The target is a head-closure protein from an unclassified Caudoviricetes phage, or possibly one domain of it: MADQFDYAKTRATVERLLKKFGAAGTVYERAETGGTDALGNALPDTTGKAIAGFITPLLPYSTSTQLTTYERDNVKAGDMYAYFHSEELVDINMLVDANGSTWRVQSIKSLTSNSGVNVFQKLMLRK

The starting design is a 64-residue minibinder: SEYISEEKLRALVILFLDSLVNADSPKELSKVIEDMYDKIKSIIVQSDNSFEVKEMMKEMAKNQ

Predicted complex (target, then binder):
């Protein structure tokens, strides 16, 4: 059955709203050292990708009207959330630099069509 | 008549995104857009328009 809601049109609207009322932002993977194998040989470092997009200010959870089960069960004092619009999907454990700190993505709720059009993501963030 | 600050407009954008991400169906998504359009239209009727409010109305109208 065809999708009755125009996800692509809504995606374009969200992009424009976040460009105007949010800010450019980047969510990135932690670069990691390779460490050593069982024989003491150095393993190569990994490089992380970076996802450019548009992000709201970090918001306290008191302003969120609904929480997922994960958020309700796991949110801690000092946790924040933000809405992020990008071409690529953010994954758990990626990082955001904001408010003078580095924040880790703890959970994600995405507005994505069945065909894979990503409108935006709500990111749960922890220092 | 009152000037609507950029901060209040940003808060409306946040409310819109929160409502969208929590909608559970295409019908609910459509209702979120329609309700936000009606809210912004009501604000324009009750207050002096700003460039930011006019721009937000243009974006919402594209989803009508």
């Amino acid at each position: 059955m065809a999708d009755q809601f125009d996800y692509a049109k809504t995606r374009a609207t969200v992009e424009r709203l976040l460009k105007k009322f949010g800010a450019a932002g980047t969510v990135y993977e932690r670069a990691e050292t390779g460490g050593t194998d069982a024989l003491g040989n150095a393993l190569p470092d990994t490089t992380g990708k970076a996802i450019a997009g548009f992000i709201t200010p970090l918001l306290p959870y008191s302003t969120s009207t609904q929480l997922t089960t994960y958020e309700r069960d796991n949110v801690k004092a000092g946790d924040m959330y933000a809405y992020f619009h990008s071409e690529e999907l953010v994954d758990i454990n990626m990082l955001v630099d904001a408010n003078g700190s580095t924040w880790r993505v703890q959970s994600i709720k995405s507005l994505t069509s069945n065909s894979g059009v990503n409108v935006f993501q709500k990111l749960m963030l922890r220092k | 008549s009152e000037y609507i600050s950029e901060e209040k407009l940003r808060a409306l954008v946040i409310l819109f995104l929160d409502s969208l991400v929590n909608a559970d169906s295409p019908k609910e998504l459509s209702k979120v857009i329609e309700d936000m359009y009606d809210k912004i239209k009501s604000i324009i009727v009750q207050s002096d328009n700003s460039f930011e409010v006019k721009e937000m109305m243009k974006e919402m109208a594209k989803n009508q």

The site combines a helical stretch of the target, including V14, L17, L18 and F21, with strand residues Y83, K109, L111 and F120 and loop residues such as F5, T65 and Q66. The binder lays its first helix across this surface, its second beside target F5, and its third along target K9 to F21. Every structure and outcome here comes from computation, and none has been checked by experiment. Swaps always refer to the binder, and the starting design is the current lead until another displaces it.

The first design, R10V+L17M+N63V, comes out level with the current lead in the prediction. Binder M17 keeps the leucine's contacts with target V14, L18, Y83 and F120, so a flexible hydrophobic chain seems to fit there. Binder V10 and V63 give up hydrogen bonds, to the target's F21 backbone and to its T10 and T13 respectively, but still pack against those residues.

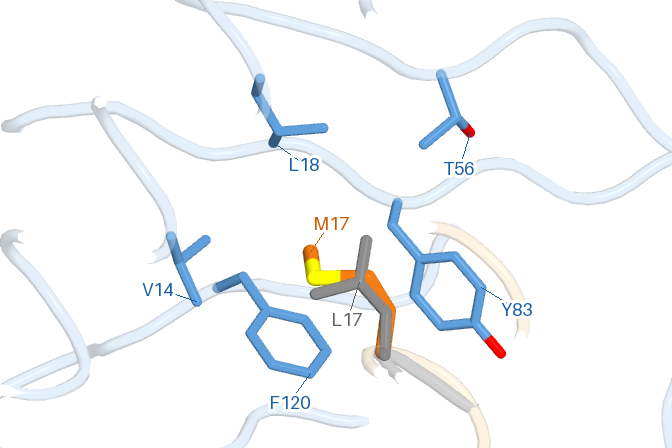
L17M beside target V14, L18, Y83 and F120, with the old side chain gray, the new one orange and target residues blue. The close-ups each come from a single predicted structure, whose polar contacts are dashed; the text goes by what most predictions agree on, which may be fewer bonds.

F16D+L17A falls far behind in the prediction, and no reliable pose emerges. In the current lead, binder F16 rests on target L17, while binder L17 sits in the hydrophobic cluster around target F120. Putting a charge at one position and shrinking the other probably strips away much of the oily surface that joins the proteins.

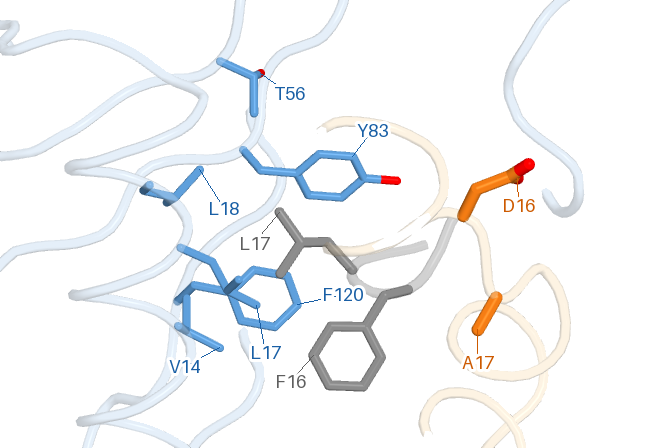
F16D+L17A, laid onto the earlier pose, near target V14, L17, L18, Y83 and F120.

With L9W+K62Y, predicted affinity is essentially unchanged. Binder position 9, on the first helix, trades target F21 for target L17. On the third helix, Y62 keeps the backbone hydrogen bond to target K9 and removes a positive charge near target R16. That relief looks favorable, yet the pair brings no net gain.

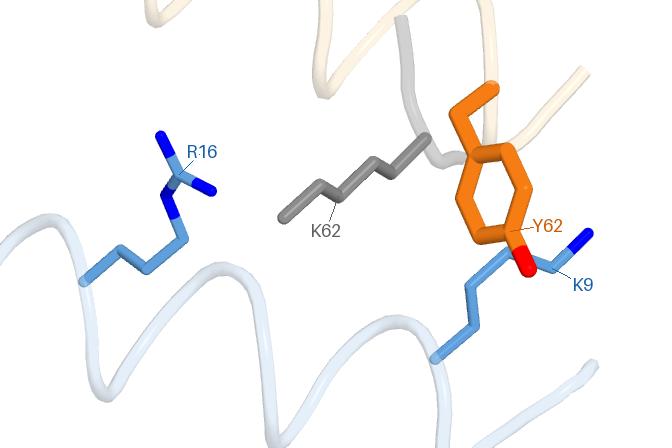
K62Y beside target K9 and R16.

L17I+E59Q+K62E scores far below the current lead, with no trustworthy placement on the target. Isoleucine is as hydrophobic as leucine but branches next to the backbone, which may suit the cluster poorly. Binder Q59 also lacks the charge that let E59 form a salt bridge with target R16, so the cause is unsettled.

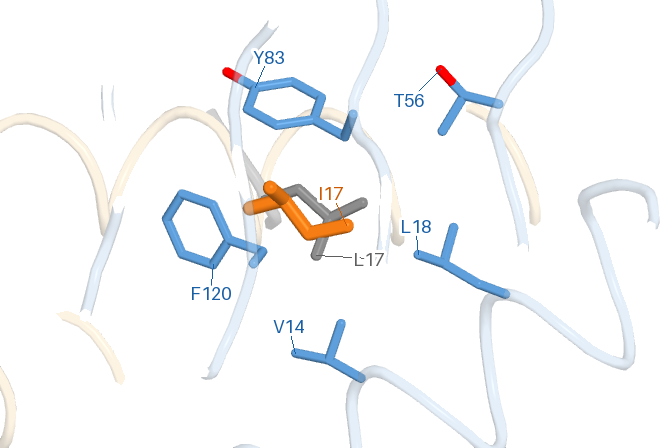
L17I among target V14, L18, Y83 and F120.

For L20R+V21Q+E59V, predicted affinity is much lower and the binding geometry is uncertain. Binder L20 and V21 both lie against target F120 in the current lead. Making them polar, with an arginine in the neighborhood of target K109 and K122, plausibly spoils that patch, while V59 cannot make the salt bridge.

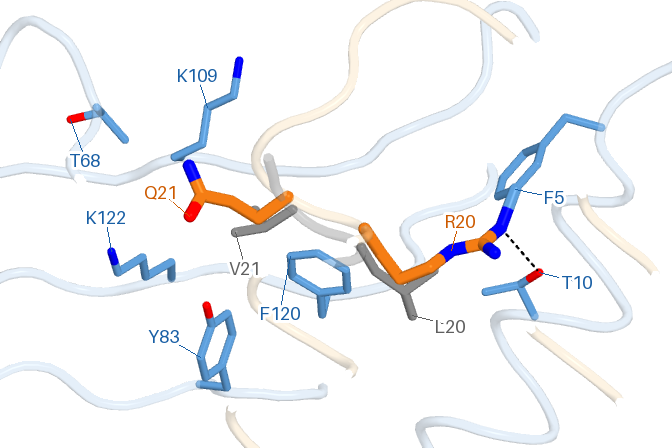
L20R and V21Q near target F5, Y83, K109, F120 and K122.

R10N+L17E+E59K comes out far behind, and the prediction cannot settle on a pose. In the old arrangement, binder E17 would bury a charge among hydrophobic residues, and K59 would face the like charge of target R16. The shorter N10 might also fail to reach the target's F21 backbone.

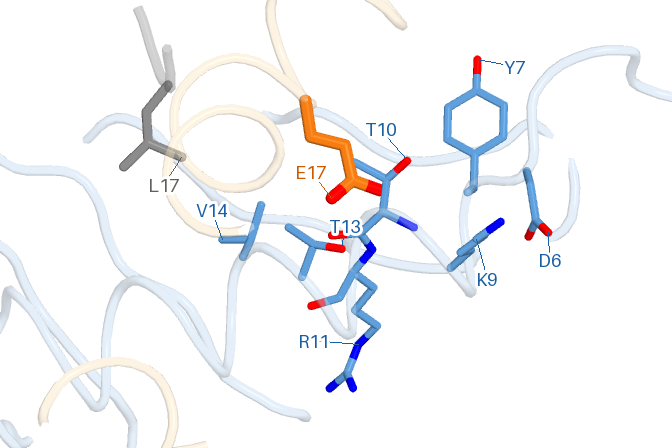
L17E, laid onto the earlier pose, with target Y7, T10, T13 and V14.

D18S+E52D+N63L scores about even with the current lead. Binder S18 loses the aspartate's hydrogen bonds to target T65 and Y83 and only grazes the surface. Binder D52 leaves target F21 for a salt bridge with target K20, and L63 replaces hydrogen bonding with packing along target K9, T10 and T13. These changes may offset one another.

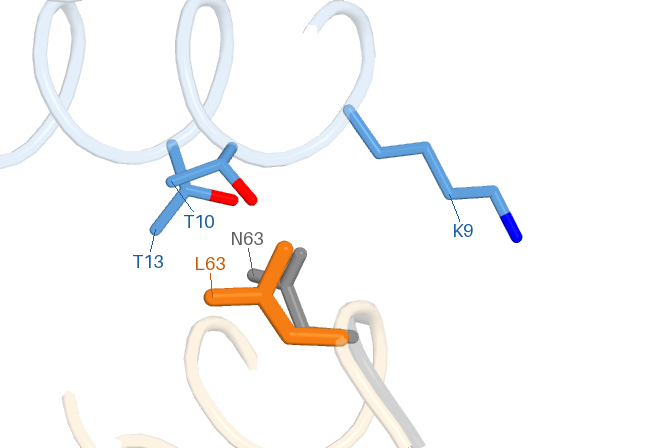
N63L against target K9, T10 and T13.

The prediction puts R10Y+V13I neither ahead nor behind, although the pose shifts. Binder Y10 leaves target F21 for target L59, and I13 keeps target F21 but loses target L17. Binder L9 and E52 also slip off F21, while the first helix finds new contacts along target T63 to T65, perhaps in compensation.

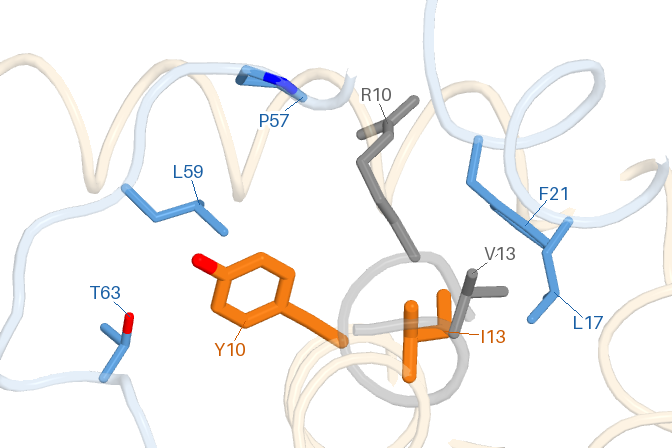
R10Y and V13I near target L17, F21, P57 and L59.

Predicted affinity is far lower for L17I+S30V, which yields no dependable pose. Binder S30, on the second helix, only brushes target F5 in the current lead. Since L17I has now failed with different companion swaps, it is the likelier cause, suggesting that shape matters here as well as hydrophobicity.

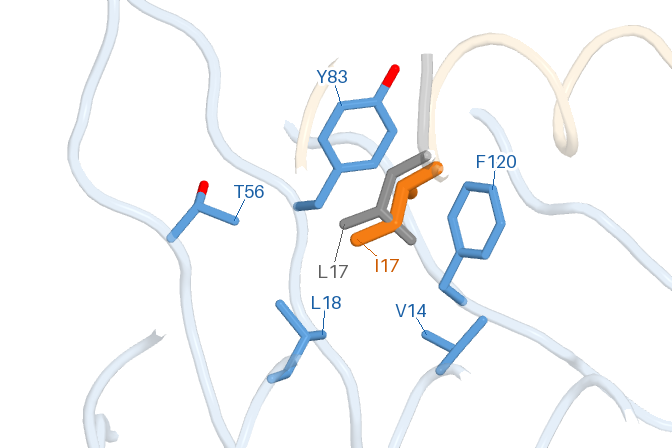
L17I with target V14, L18, T56, Y83 and F120.

L17A+F51R scores far below the current lead and cannot be placed with confidence. Binder F51 makes only glancing contact with target K20, though an arginine there could be repelled. The simpler inference is that alanine at binder position 17 is too short to reach the target residues that leucine and methionine both touch.

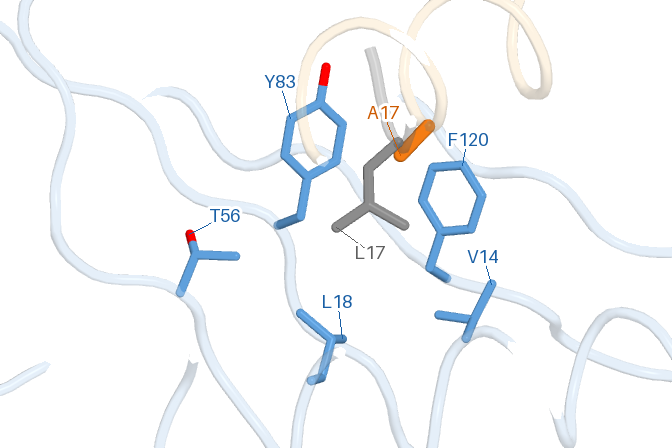
L17A facing target V14, L18, Y83 and F120.

V21I+N63L comes out ahead in the prediction and becomes the current lead, so both swaps carry forward. Binder I21 keeps the backbone hydrogen bond to target K109 and the packing on K109 and F120. It gives up target K122 but reaches Y83, S110 and L111, and neighboring binder N22 gains a hydrogen bond to target T65. Binder L63 again lies along target K9, T10 and T13. Because N63L already appeared in a level design, fuller packing by I21 is the likelier explanation, though neither swap is tested alone.

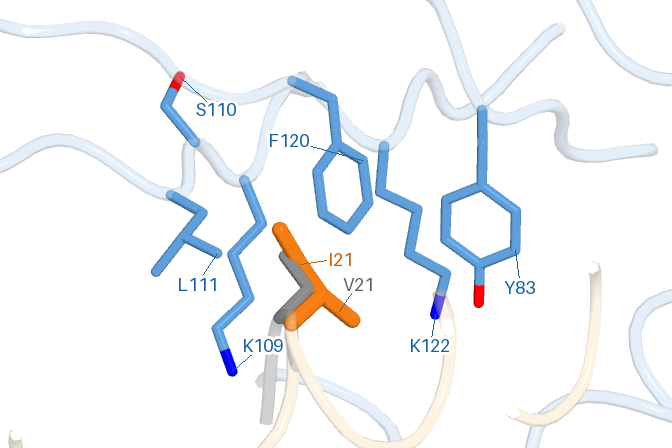
V21I among target Y83, K109, S110, L111, F120 and K122.

E59K+L63I comes out behind the new lead in the prediction. Neither new residue holds a steady target contact, so the salt bridge to target R16 and the packing along target K9, T10 and T13 disappear. Binder I40 and I44 now touch target L17, apparently without making up the loss. Charge repulsion between binder K59 and target R16 may help dislodge the third helix.

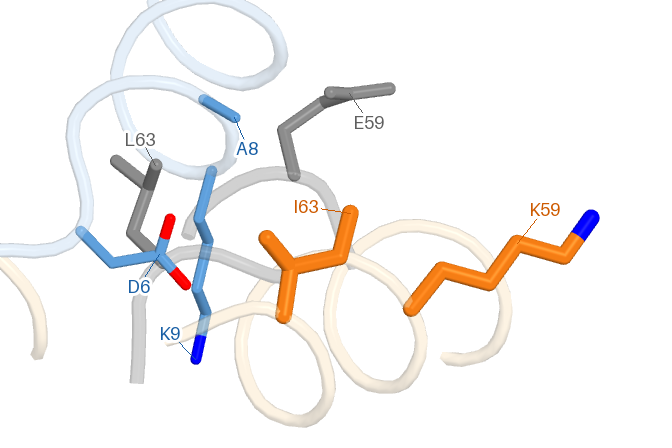
E59K+L63I, with the old binder laid onto the new pose, near target D6, A8 and K9.

N22M+E52L leaves predicted affinity about where it was. Binder M22 loses the hydrogen bond to target T65, keeps target Q66 and adds packing on T68. Binder L52 rests on target F21 just as the glutamate did, so extra hydrophobicity at these two positions brings no evident benefit.

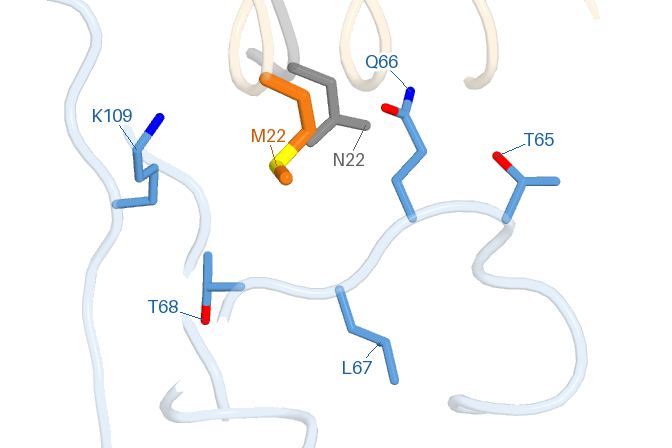
N22M beside target T65, Q66, L67, T68 and K109.

E7M+L29K+E55D ties with the current lead in the prediction. Binder position 7 has no steady target contact before or after. On the second helix, K29 loses target Y7 but keeps F5 and L111, presumably through the hydrocarbon part of its side chain. Binder D55 turns simple packing on target K20 into a salt bridge, while binder I21 loses touch with target Y83 and L111.

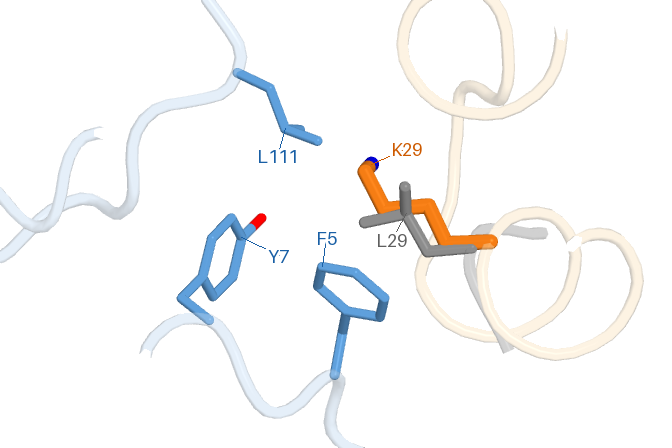
L29K near target F5, Y7 and L111.

L20F+I21H scores far below the current lead. Binder F20 keeps target F120 and adds F5 and L111, but H21 abandons the strands and the backbone hydrogen bond to target K109, moving to the loop at target Q66 to T68. Binder L17 also loses target L18. The polar ring probably fits poorly where isoleucine sat, though the bulkier F20 could contribute.

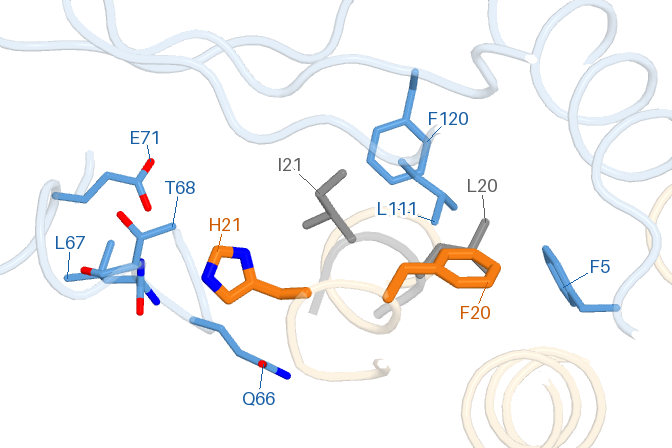
L20F and I21H near target F5, Q66, L67, T68, L111 and F120.

Predicted affinity is higher for V13L+L29K+K62D, which takes over as the current lead. Binder L13 keeps target L17 and exchanges F21 for L18, beside the cluster that binder L17 occupies. Binder D62 retains the backbone hydrogen bond to target K9 and removes the like charge near target R16. Binder K29 again keeps target F5 and L111, while binder L20 moves off target F120 and onto F5. Earlier designs containing L29K or neutralizing position 62 were level, so L13 or the negative charge may matter more, but the contributions cannot be separated.

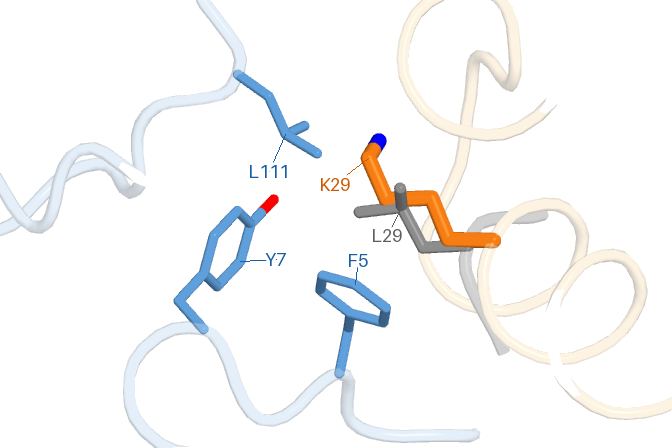
L29K with target F5, Y7 and L111.

The best design overall is therefore V13L+V21I+L29K+K62D+N63L, which scores above the start and has a confidently predicted interface: SEYISEEKLRALLILFLDSLINADSPKEKSKVIEDMYDKIKSIIVQSDNSFEVKEMMKEMADLQ

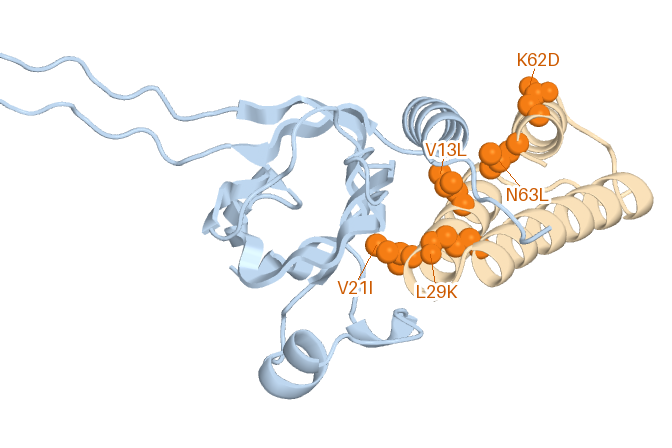
The whole final complex, with the target pale blue, the binder pale orange and side chains that differ from the start as orange spheres.

Against this target, the predictions favor a hydrophobic face on the binder's first helix. Position 17 wants leucine or methionine against target V14, L18, Y83 and F120; every design with alanine, isoleucine or glutamate there fares far worse, though always alongside other swaps. Position 21 favors valine or, apparently better, isoleucine near target K109 and F120, with leucines at binder 13 and 20 completing the face. Polar replacements at binder 20 and 21 are best avoided.

On the third helix, the predictions favor keeping binder E59 opposite target R16, since every design that replaces it falls behind. The best design also has aspartate at 62 and leucine at 63, which lies along target K9, T10 and T13. Binder positions 10, 18, 22, 29 and 52 look more forgiving, and exchanging contacts there need not raise predicted affinity.